Designing a minibinder for a DUF4325 domain-containing protein

The target is a DUF4325 domain-containing protein from a Bacillota bacterium, and the sequence used here may be just one domain of it.

Target sequence: MTTKRFNMAEEHELLITRQLGKKMKDQLVSKFTDNSQIEIIYLDFSNIIVLDFSWADEFVAKLAVELNANLHGEKALVVANCTDDQFENINAALLQRALTLTAEQEGKSFFIGDLKEPLLETLTWVGENSQVTARDLANHFGLAINTASNRLSELAKRRLLFRGETIMESGGKQFSYFPIRTSN

The binding site is largely made of loops, with hydrophobic Leu14, Ile16, Ile49 and Val50 among polar Glu13, Thr17, Asn47 and Asp52. Target helices add Gln19 and an acidic patch of Asp84, Asp85 and Glu88.

Starting binder, 91 residues: SHERRERQLRETARRLLFALAALIDEGDKSPEAVEFLEKAIKILGQYARAVEGGPNPEEKAQVREVLRLTEERLGDDPDFAELIRQLQELV

Modelled complex:
Amino acid sequence: MTTKRFNMAEEHELLITRQLGKKMKDQLVSKFTDNSQIEIIYLDFSNIIVLDFSWADEFVAKLAVELNANLHGEKALVVANCTDDQFENINAALLQRALTLTAEQEGKSFFIGDLKEPLLETLTWVGENSQVTARDLANHFGLAINTASNRLSELAKRRLLFRGETIMESGGKQFSYFPIRTSN
Amino acid sequence: SHERRERQLRETARRLLFALAALIDEGDKSPEAVEFLEKAIKILGQYARAVEGGPNPEEKAQVREVLRLTEERLGDDPDFAELIRQLQELV
């Protein structure tokens, strides 16, 4: 698992218009060279002057759609270091499309967009652990194993968790789920 | 609070004015550049209306300098007439 960090203010401090959003998204995607590894795409919005809804929708929200559709391999987005107004515009674009992303501000992770309470509770608890299985979740929340498995699978499909195989101590294969962590 | 927010709006508007001057000085007249400039000026107007009491004299002087540069570089181009009018409304 690797983290690729992108300085969004490197060439443009005004992130406005759909045309610029599409151009910048195409440029970012052209740098996706290893689809066989789990990656965190860390978008650093430090020093951006303006980020409007049209740009947020065309770049951030549409990229999230493509990742949820597995068009670029197993990658997750993190949106970091926005001002409150910039987060509001990104959040509006996500809500309009029923999307959720991991966000970071001052080293603290949180979620923006559309996320229902049972899934948010699950994310919060998984974030307090280094890895969990469906059995771990089921035991902790008193859930049926199928319900726990469906929640974790949905969160991984939405790219809010990563899924891997747990170390097979008994020789069996099972999935384990990992929080998105950017500080390494 | 709202004093901190107003300070942030003024700072962002000043940075936006500086960036706008740089874009105008580059002289890019493509349709994409025109759309970008028009949107940036609209956003600047939103900031100017959001600060209490409107722009102060120093901020108005910065807008006049951007307007002067715009008229110098783009004043003969009818495609930029609306952009110039929008800048004039900020002073």

The binder meets this site with its first two helices. None of these designs has been made or tested in a laboratory; all structures and binding effects are predictions.

Problem: Does p.Arg15Tyr with p.Ala40Tyr leave the starting design's binding intact?

Solution: No, it severely impairs predicted binding. Binder Arg15, in helix 1, hydrogen-bonds to the backbone of target Asn47 and rests against Ile49, while Ala40 in helix 2 only grazes target Ile16. The mutant cannot be placed reliably on the target, and this pair alone does not show which edit is responsible.

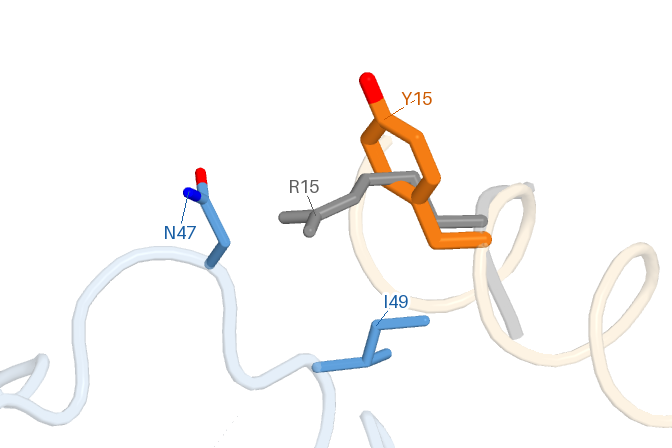
The p.Arg15Tyr edit is overlaid on the earlier pose, with the old side chain gray, the new one orange, and target Asn47 and Ile49 blue. Only one of the repeated predictions is pictured each time, with dashes for its possible hydrogen bonds; the discussion ignores those that don't recur across predictions.

Problem: What is the impact of p.Arg15Tyr alone on binding strength?

Solution: Predicted binding strength decreases sharply. This edit is enough to leave the binder without a dependable position. Tyrosine probably cannot reproduce the way arginine lies along target Ile49 while offering a hydrogen bond to the Asn47 backbone.

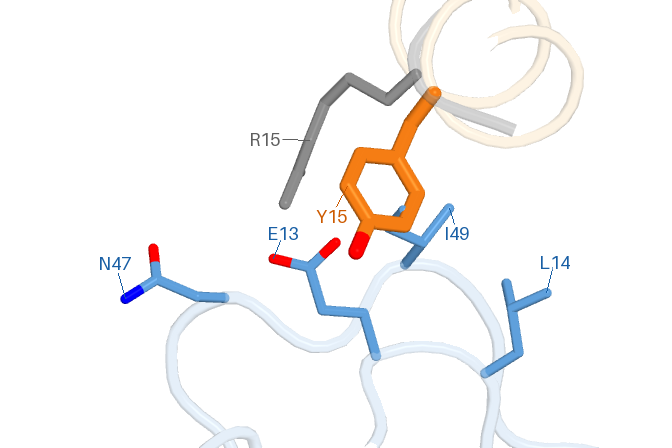
The p.Arg15Tyr edit is laid onto the earlier pose beside target Glu13, Leu14, Asn47 and Ile49.

Problem: Would p.Arg15Leu with p.Phe36Trp make the binder better?

Solution: Probably not; it looks far worse, and no trustworthy complex emerges. A leucine side chain cannot make the hydrogen bond to target Asn47. Binder Phe36, in helix 2, sits against target Leu14 and Ile16, where tryptophan may be too bulky. Either edit could account for the loss.

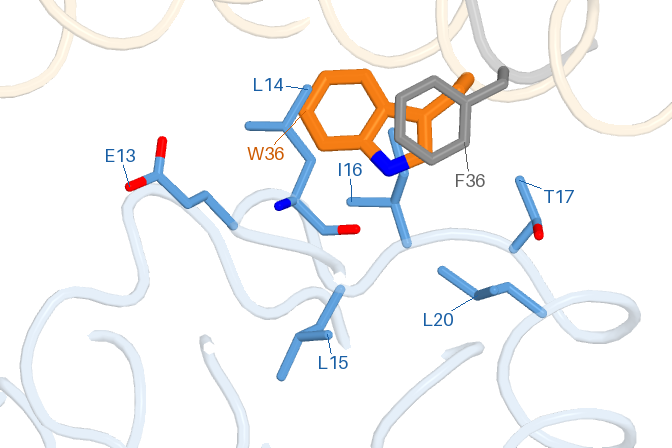
The p.Phe36Trp edit is overlaid on the earlier pose near target Leu14, Ile16 and Leu20.

Problem: Judge the p.Phe36Val mutant: does binding to the target drop?

Solution: Yes, modelled binding drops steeply, and the binder's placement becomes uncertain. Valine is hydrophobic too, but is probably too short to cover target Leu14 and Ile16 as the phenyl ring does.

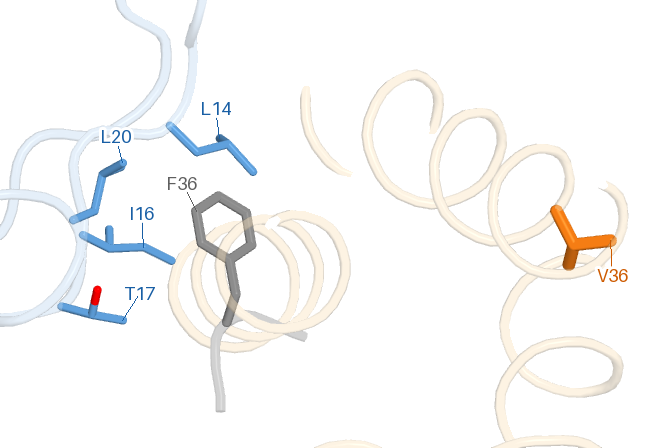
The p.Phe36Val edit appears on the earlier pose with target Leu14, Ile16, Thr17 and Leu20.

Problem: Does p.Leu23Lys with p.Phe36Ala leave binding intact?

Solution: No, it greatly impairs computed binding, with no clear docking position. Binder Leu23, in helix 1, only brushes target Leu14, and lysine brings a charge to that spot. Alanine removes the ring that meets target Leu14 and Ile16, a likely cost given the valine result, although the lysine may contribute.

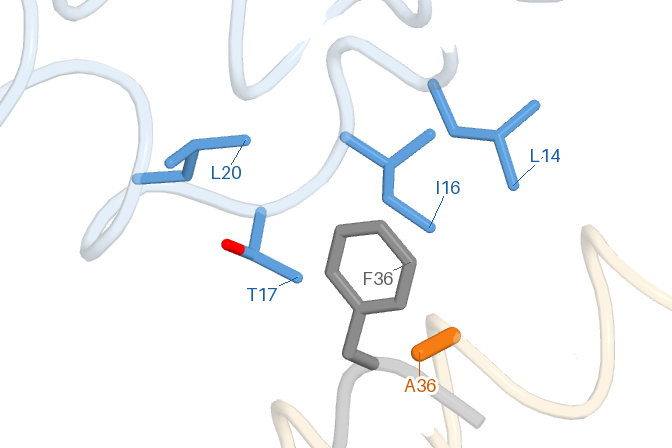
The p.Phe36Ala edit is shown with target Leu14, Ile16, Thr17 and Leu20.

Problem: What is the impact of p.Ala19Val with p.Lys39Glu on binding strength?

Solution: Expected binding strength decreases greatly. Binder Ala19, in helix 1, touches target Leu14. Binder Lys39, in helix 2, lies against target Ile16 and forms a salt bridge with Asp52. Branched valine may fit poorly, and glutamate cannot keep that bridge, but with no reliable complex the two effects cannot be separated.

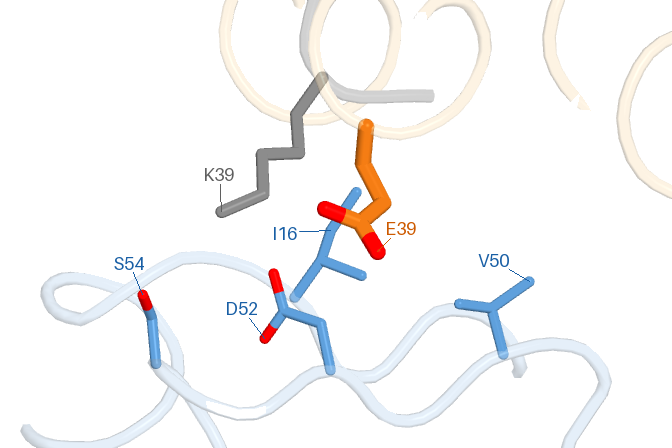
The p.Lys39Glu edit is overlaid on the earlier pose near target Ile16, Val50 and Asp52.

Problem: Would p.Leu16Val with p.Lys39Tyr make the binder better?

Solution: Probably not; it looks worse, and its position on the target is unresolved. Binder Leu16, in helix 1, reaches target Leu14 and Val50, which the shorter valine may fail to do. Tyrosine meanwhile puts a large ring where lysine meets target Ile16 and Asp52. Either change may matter.

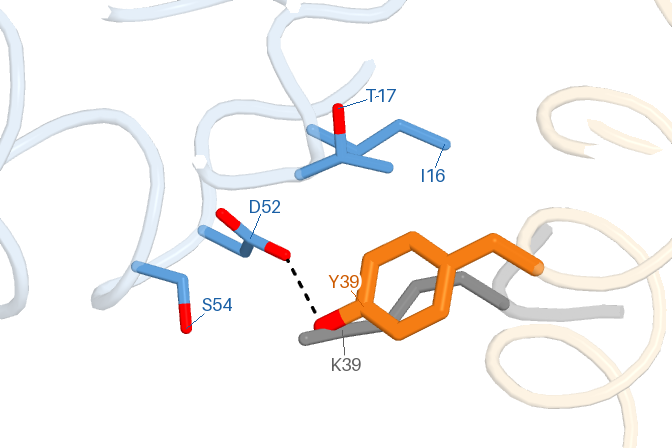
The p.Lys39Tyr edit is shown with target Ile16, Thr17, Asp52 and Ser54.

Problem: Judge the mutant with p.Glu32Asp and p.Phe36Lys: does binding drop?

Solution: Yes, predicted binding drops heavily, and no convincing complex forms. Binder Glu32, in helix 2, hydrogen-bonds to target Gln19, and aspartate has less reach. Lysine puts a charge in place of the ring against target Leu14 and Ile16, plausibly a poor match for those nonpolar residues.

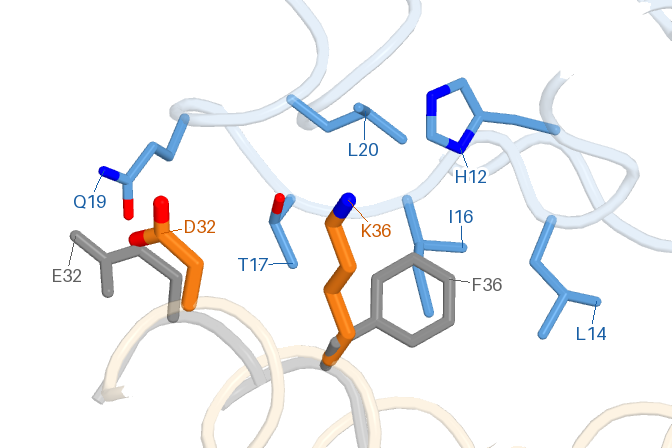
The p.Phe36Lys and p.Glu32Asp edits appear on the earlier pose near target Leu14, Ile16 and Gln19.

Problem: Does p.Lys39Glu with p.Ala61Arg leave binding intact?

Solution: Yes, and it greatly improves predicted binding, so this mutant replaces the starting binder as the best design so far. Binder Glu39 rests against target Ile16 and Thr17, although it trades the salt bridge for a like charge near Asp52. Binder Arg61, in helix 3, makes no lasting target contact.

Elsewhere, binder Arg5 gains a salt bridge to target Glu88, and binder Tyr47 a hydrogen bond to target Asp85. Binder Ile43 exchanges target Val50 for Asp52, and binder Glu32 stops leaning on target Gln19. A closer fit to the acidic patch may explain the gain. Neither edit earns the credit alone, particularly as p.Lys39Glu fares badly alongside p.Ala19Val.

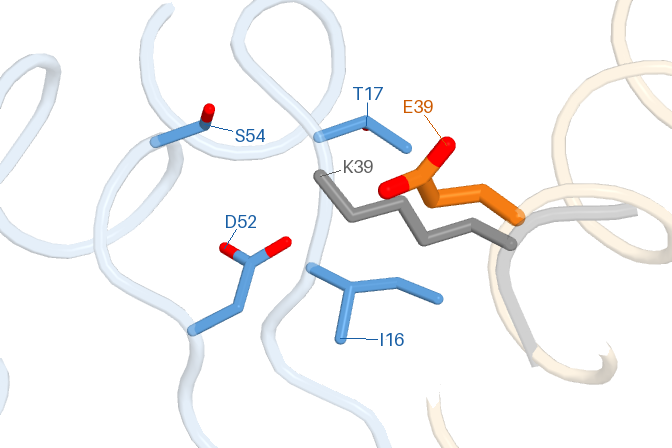
The p.Lys39Glu edit is shown with target Ile16, Thr17, Asp52 and Ser54.

Problem: What is the impact of p.Arg15Trp on this design's binding strength?

Solution: Computed binding strength decreases sharply, and the binder has no settled placement. As with tyrosine, an aromatic ring seems a poor substitute for arginine's flexible reach past target Ile49 to the Asn47 backbone.

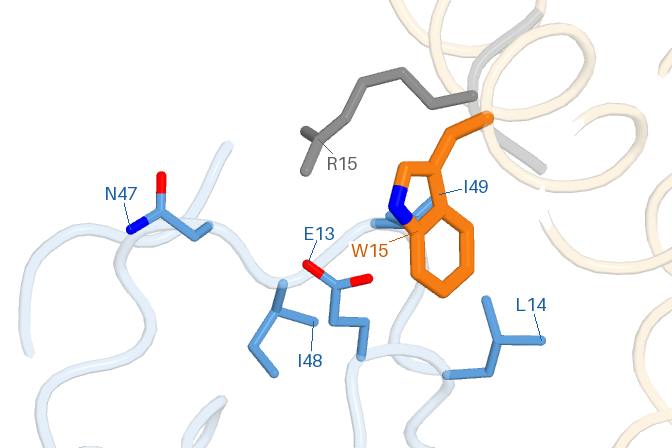
The p.Arg15Trp edit is overlaid on the earlier pose near target Glu13, Asn47 and Ile49.

Problem: Would p.Arg5His with p.Glu39Tyr make the binder better?

Solution: Probably not; it looks far worse, with no credible bound arrangement. Binder Arg5, in helix 1, forms salt bridges with target Asp85 and Glu88, which the shorter, mostly neutral histidine is unlikely to keep. Tyrosine may also crowd target Ile16 and Thr17.

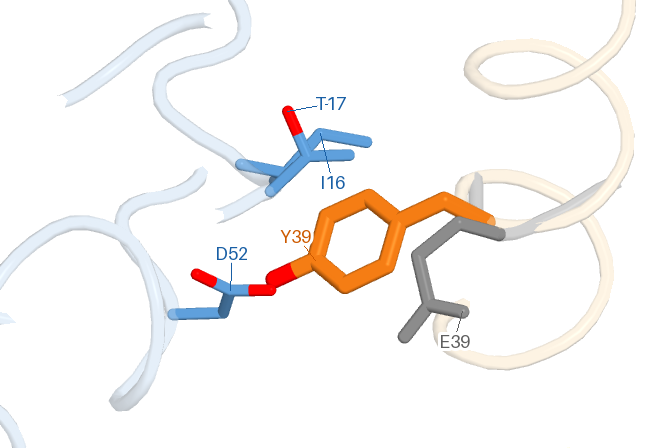
The p.Glu39Tyr edit appears on the earlier pose with target Ile16, Thr17 and Asp52.

Problem: Judge the p.Leu9Lys mutant: does binding to the target drop?

Solution: No, predicted binding climbs, and the edit joins the best design so far. Binder Leu9, in helix 1, scarcely reaches target Asp85, whereas lysine forms a salt bridge with it. Binder Gln8 also gains a hydrogen bond to the backbone of target Asp84, and binder Arg15 a salt bridge to target Glu13. Matching the acidic patch with a positive charge is the likely benefit.

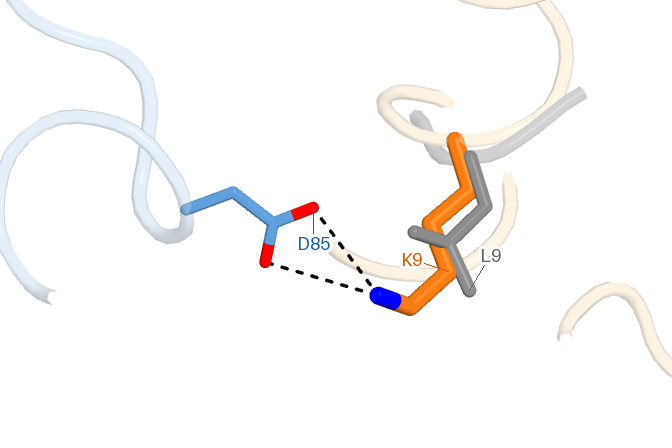
The p.Leu9Lys edit is shown beside target Asp85.

Problem: Does p.Leu44Phe leave binding intact?

Solution: No, it badly impairs modelled binding, and the binder docks differently. Neither side chain at this helix 2 position holds a contact with the target, so direct contacts do not explain the loss. The larger ring may disturb the binder's own helix packing.

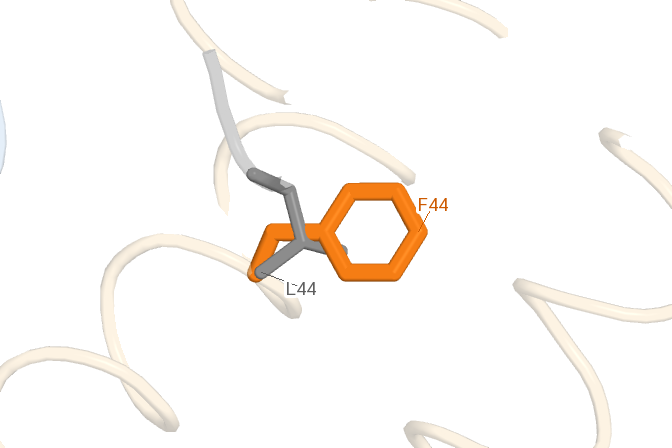
The p.Leu44Phe edit is shown, with no target residue near enough to draw.

Problem: What is the impact of p.Arg5His with p.Lys9Glu on binding strength?

Solution: Predicted binding strength decreases. Binder His5 only skims target Asp85, giving up arginine's salt bridges to Asp85 and Glu88, and binder Glu9 faces Asp85 with a like charge. Binder Gln8 also loses its hold on target Asp84, and binder Arg15 its bridge to target Glu13. Together, these changes suggest that this end of helix 1 needs positive charge.

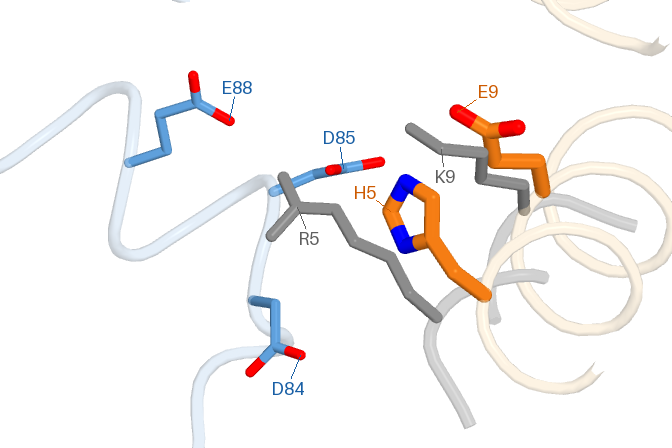
The p.Arg5His and p.Lys9Glu edits are shown with target Asp84, Asp85 and Glu88.

Problem: Would p.Pro31Glu make the binder better?

Solution: Probably not; it looks far worse and cannot be docked with confidence. Binder Pro31 has no persistent target contact, so the interface offers no explanation. Proline may help to shape the start of helix 2.

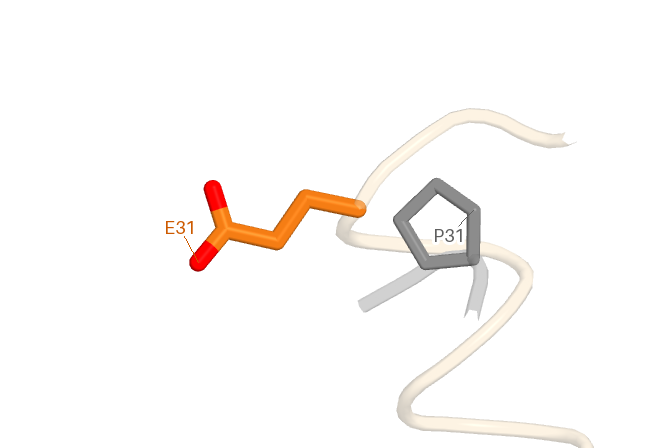
The p.Pro31Glu edit is shown, with no target residue within drawing range.

Problem: Judge the mutant with p.Ala13Ile and p.Ala19Arg: does binding drop?

Solution: No, computed binding climbs, and both edits enter the best design so far. Binder Arg19 keeps alanine's contact with target Leu14, reaches Ile49 and forms a salt bridge with Glu13. Binder Leu16 also gains contact with target Ile49. Arginine seems to suit this spot, with its stem on nonpolar residues and its tip by an acid. Binder position 13, also in helix 1, has no steady contact before or after, though an indirect contribution remains possible.

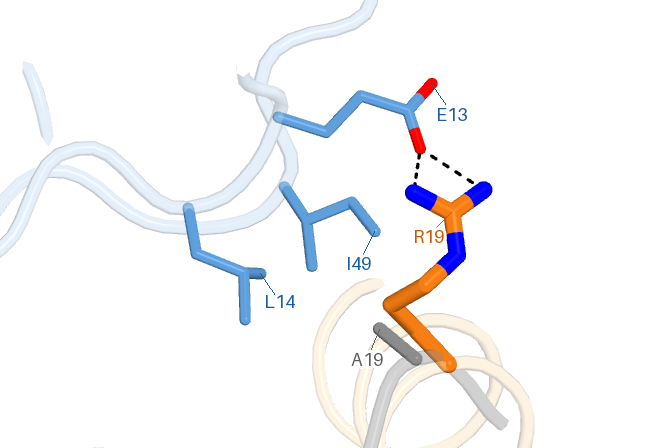
The p.Ala19Arg edit is shown with target Glu13, Leu14 and Ile49.

Problem: Does p.Arg15Glu with p.Arg19Tyr leave binding intact?

Solution: No, it severely impairs expected binding. Both binder arginines pair with target Glu13 and lie against Ile49, and Arg15 also holds the target's Asn47 backbone. The mutant sits differently, with neither new residue keeping a target contact. Removing both positive charges and adding a negative one probably clashes with what target Glu13 favors.

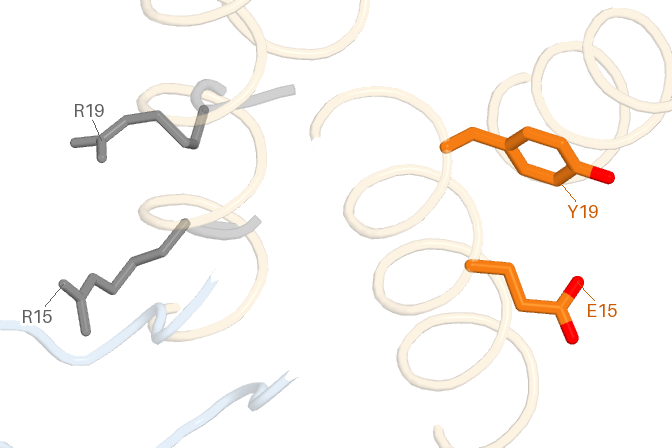
The p.Arg15Glu and p.Arg19Tyr edits are shown with the old binder laid onto the new pose and no target residue close enough to draw.

Problem: What is the impact of p.Glu39Trp on binding strength?

Solution: Predicted binding strength decreases greatly, leaving no well-defined complex. Binder Glu39 now rests against target Thr17, and the bulky indole may not fit there.

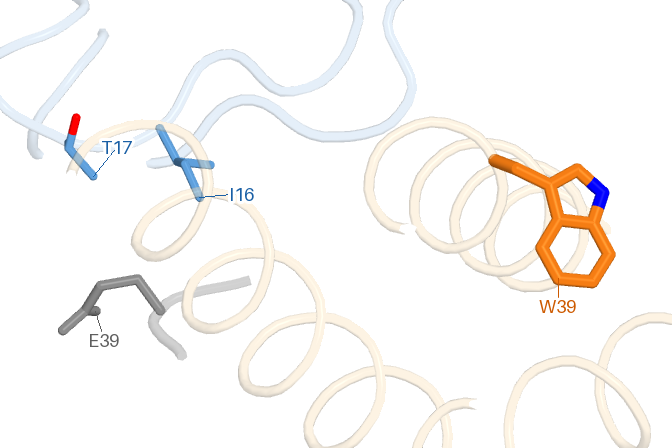
The p.Glu39Trp edit is overlaid on the earlier pose beside target Ile16 and Thr17.

The best design overall carries p.Leu9Lys, p.Ala13Ile, p.Ala19Arg, p.Lys39Glu and p.Ala61Arg. It is predicted to bind far better than the starting binder, and its interface is modelled with confidence.

Final sequence: SHERRERQKRETIRRLLFRLAALIDEGDKSPEAVEFLEEAIKILGQYARAVEGGPNPEEKRQVREVLRLTEERLGDDPDFAELIRQLQELV

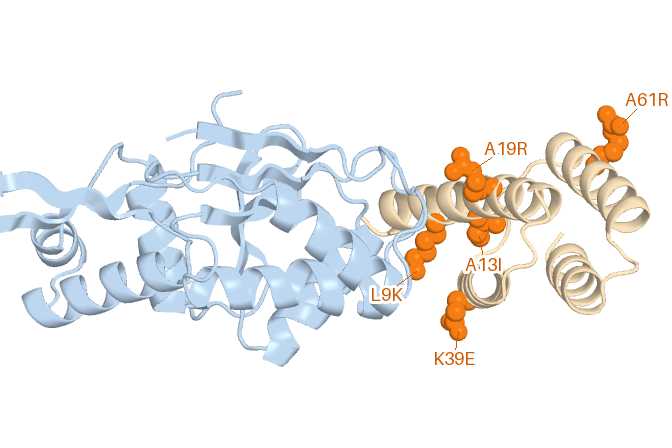
The whole final complex is shown with the target pale blue, the binder pale orange, and side chains that differ from the start as orange spheres.

For this target, the predictions favor a positively charged helix 1. Binder Arg4, Arg5 and Lys9 face the acidic patch of target Asp84, Asp85 and Glu88, supported by hydrogen bonds from binder Gln8 and Tyr47, although in the final model Lys9 touches Asp85 without a salt bridge. Binder positions 15 and 19 favor arginine, which can both lie on target Ile49 and pair with Glu13, and from position 15 also reach the Asn47 backbone. Hydrophobic binder residues Leu16, Phe36 and Ile43 cover target Leu14, Ile16 and Ile49, while binder Glu39, introduced together with Arg61, sits against target Thr17.

The predictions argue against aromatic residues at binder position 15, a smaller side chain at 36, a bulky ring at 39, and removing the positive charges at 5 and 9 together. They also favor keeping binder Pro31 and Leu44, even though neither makes steady contact with the target.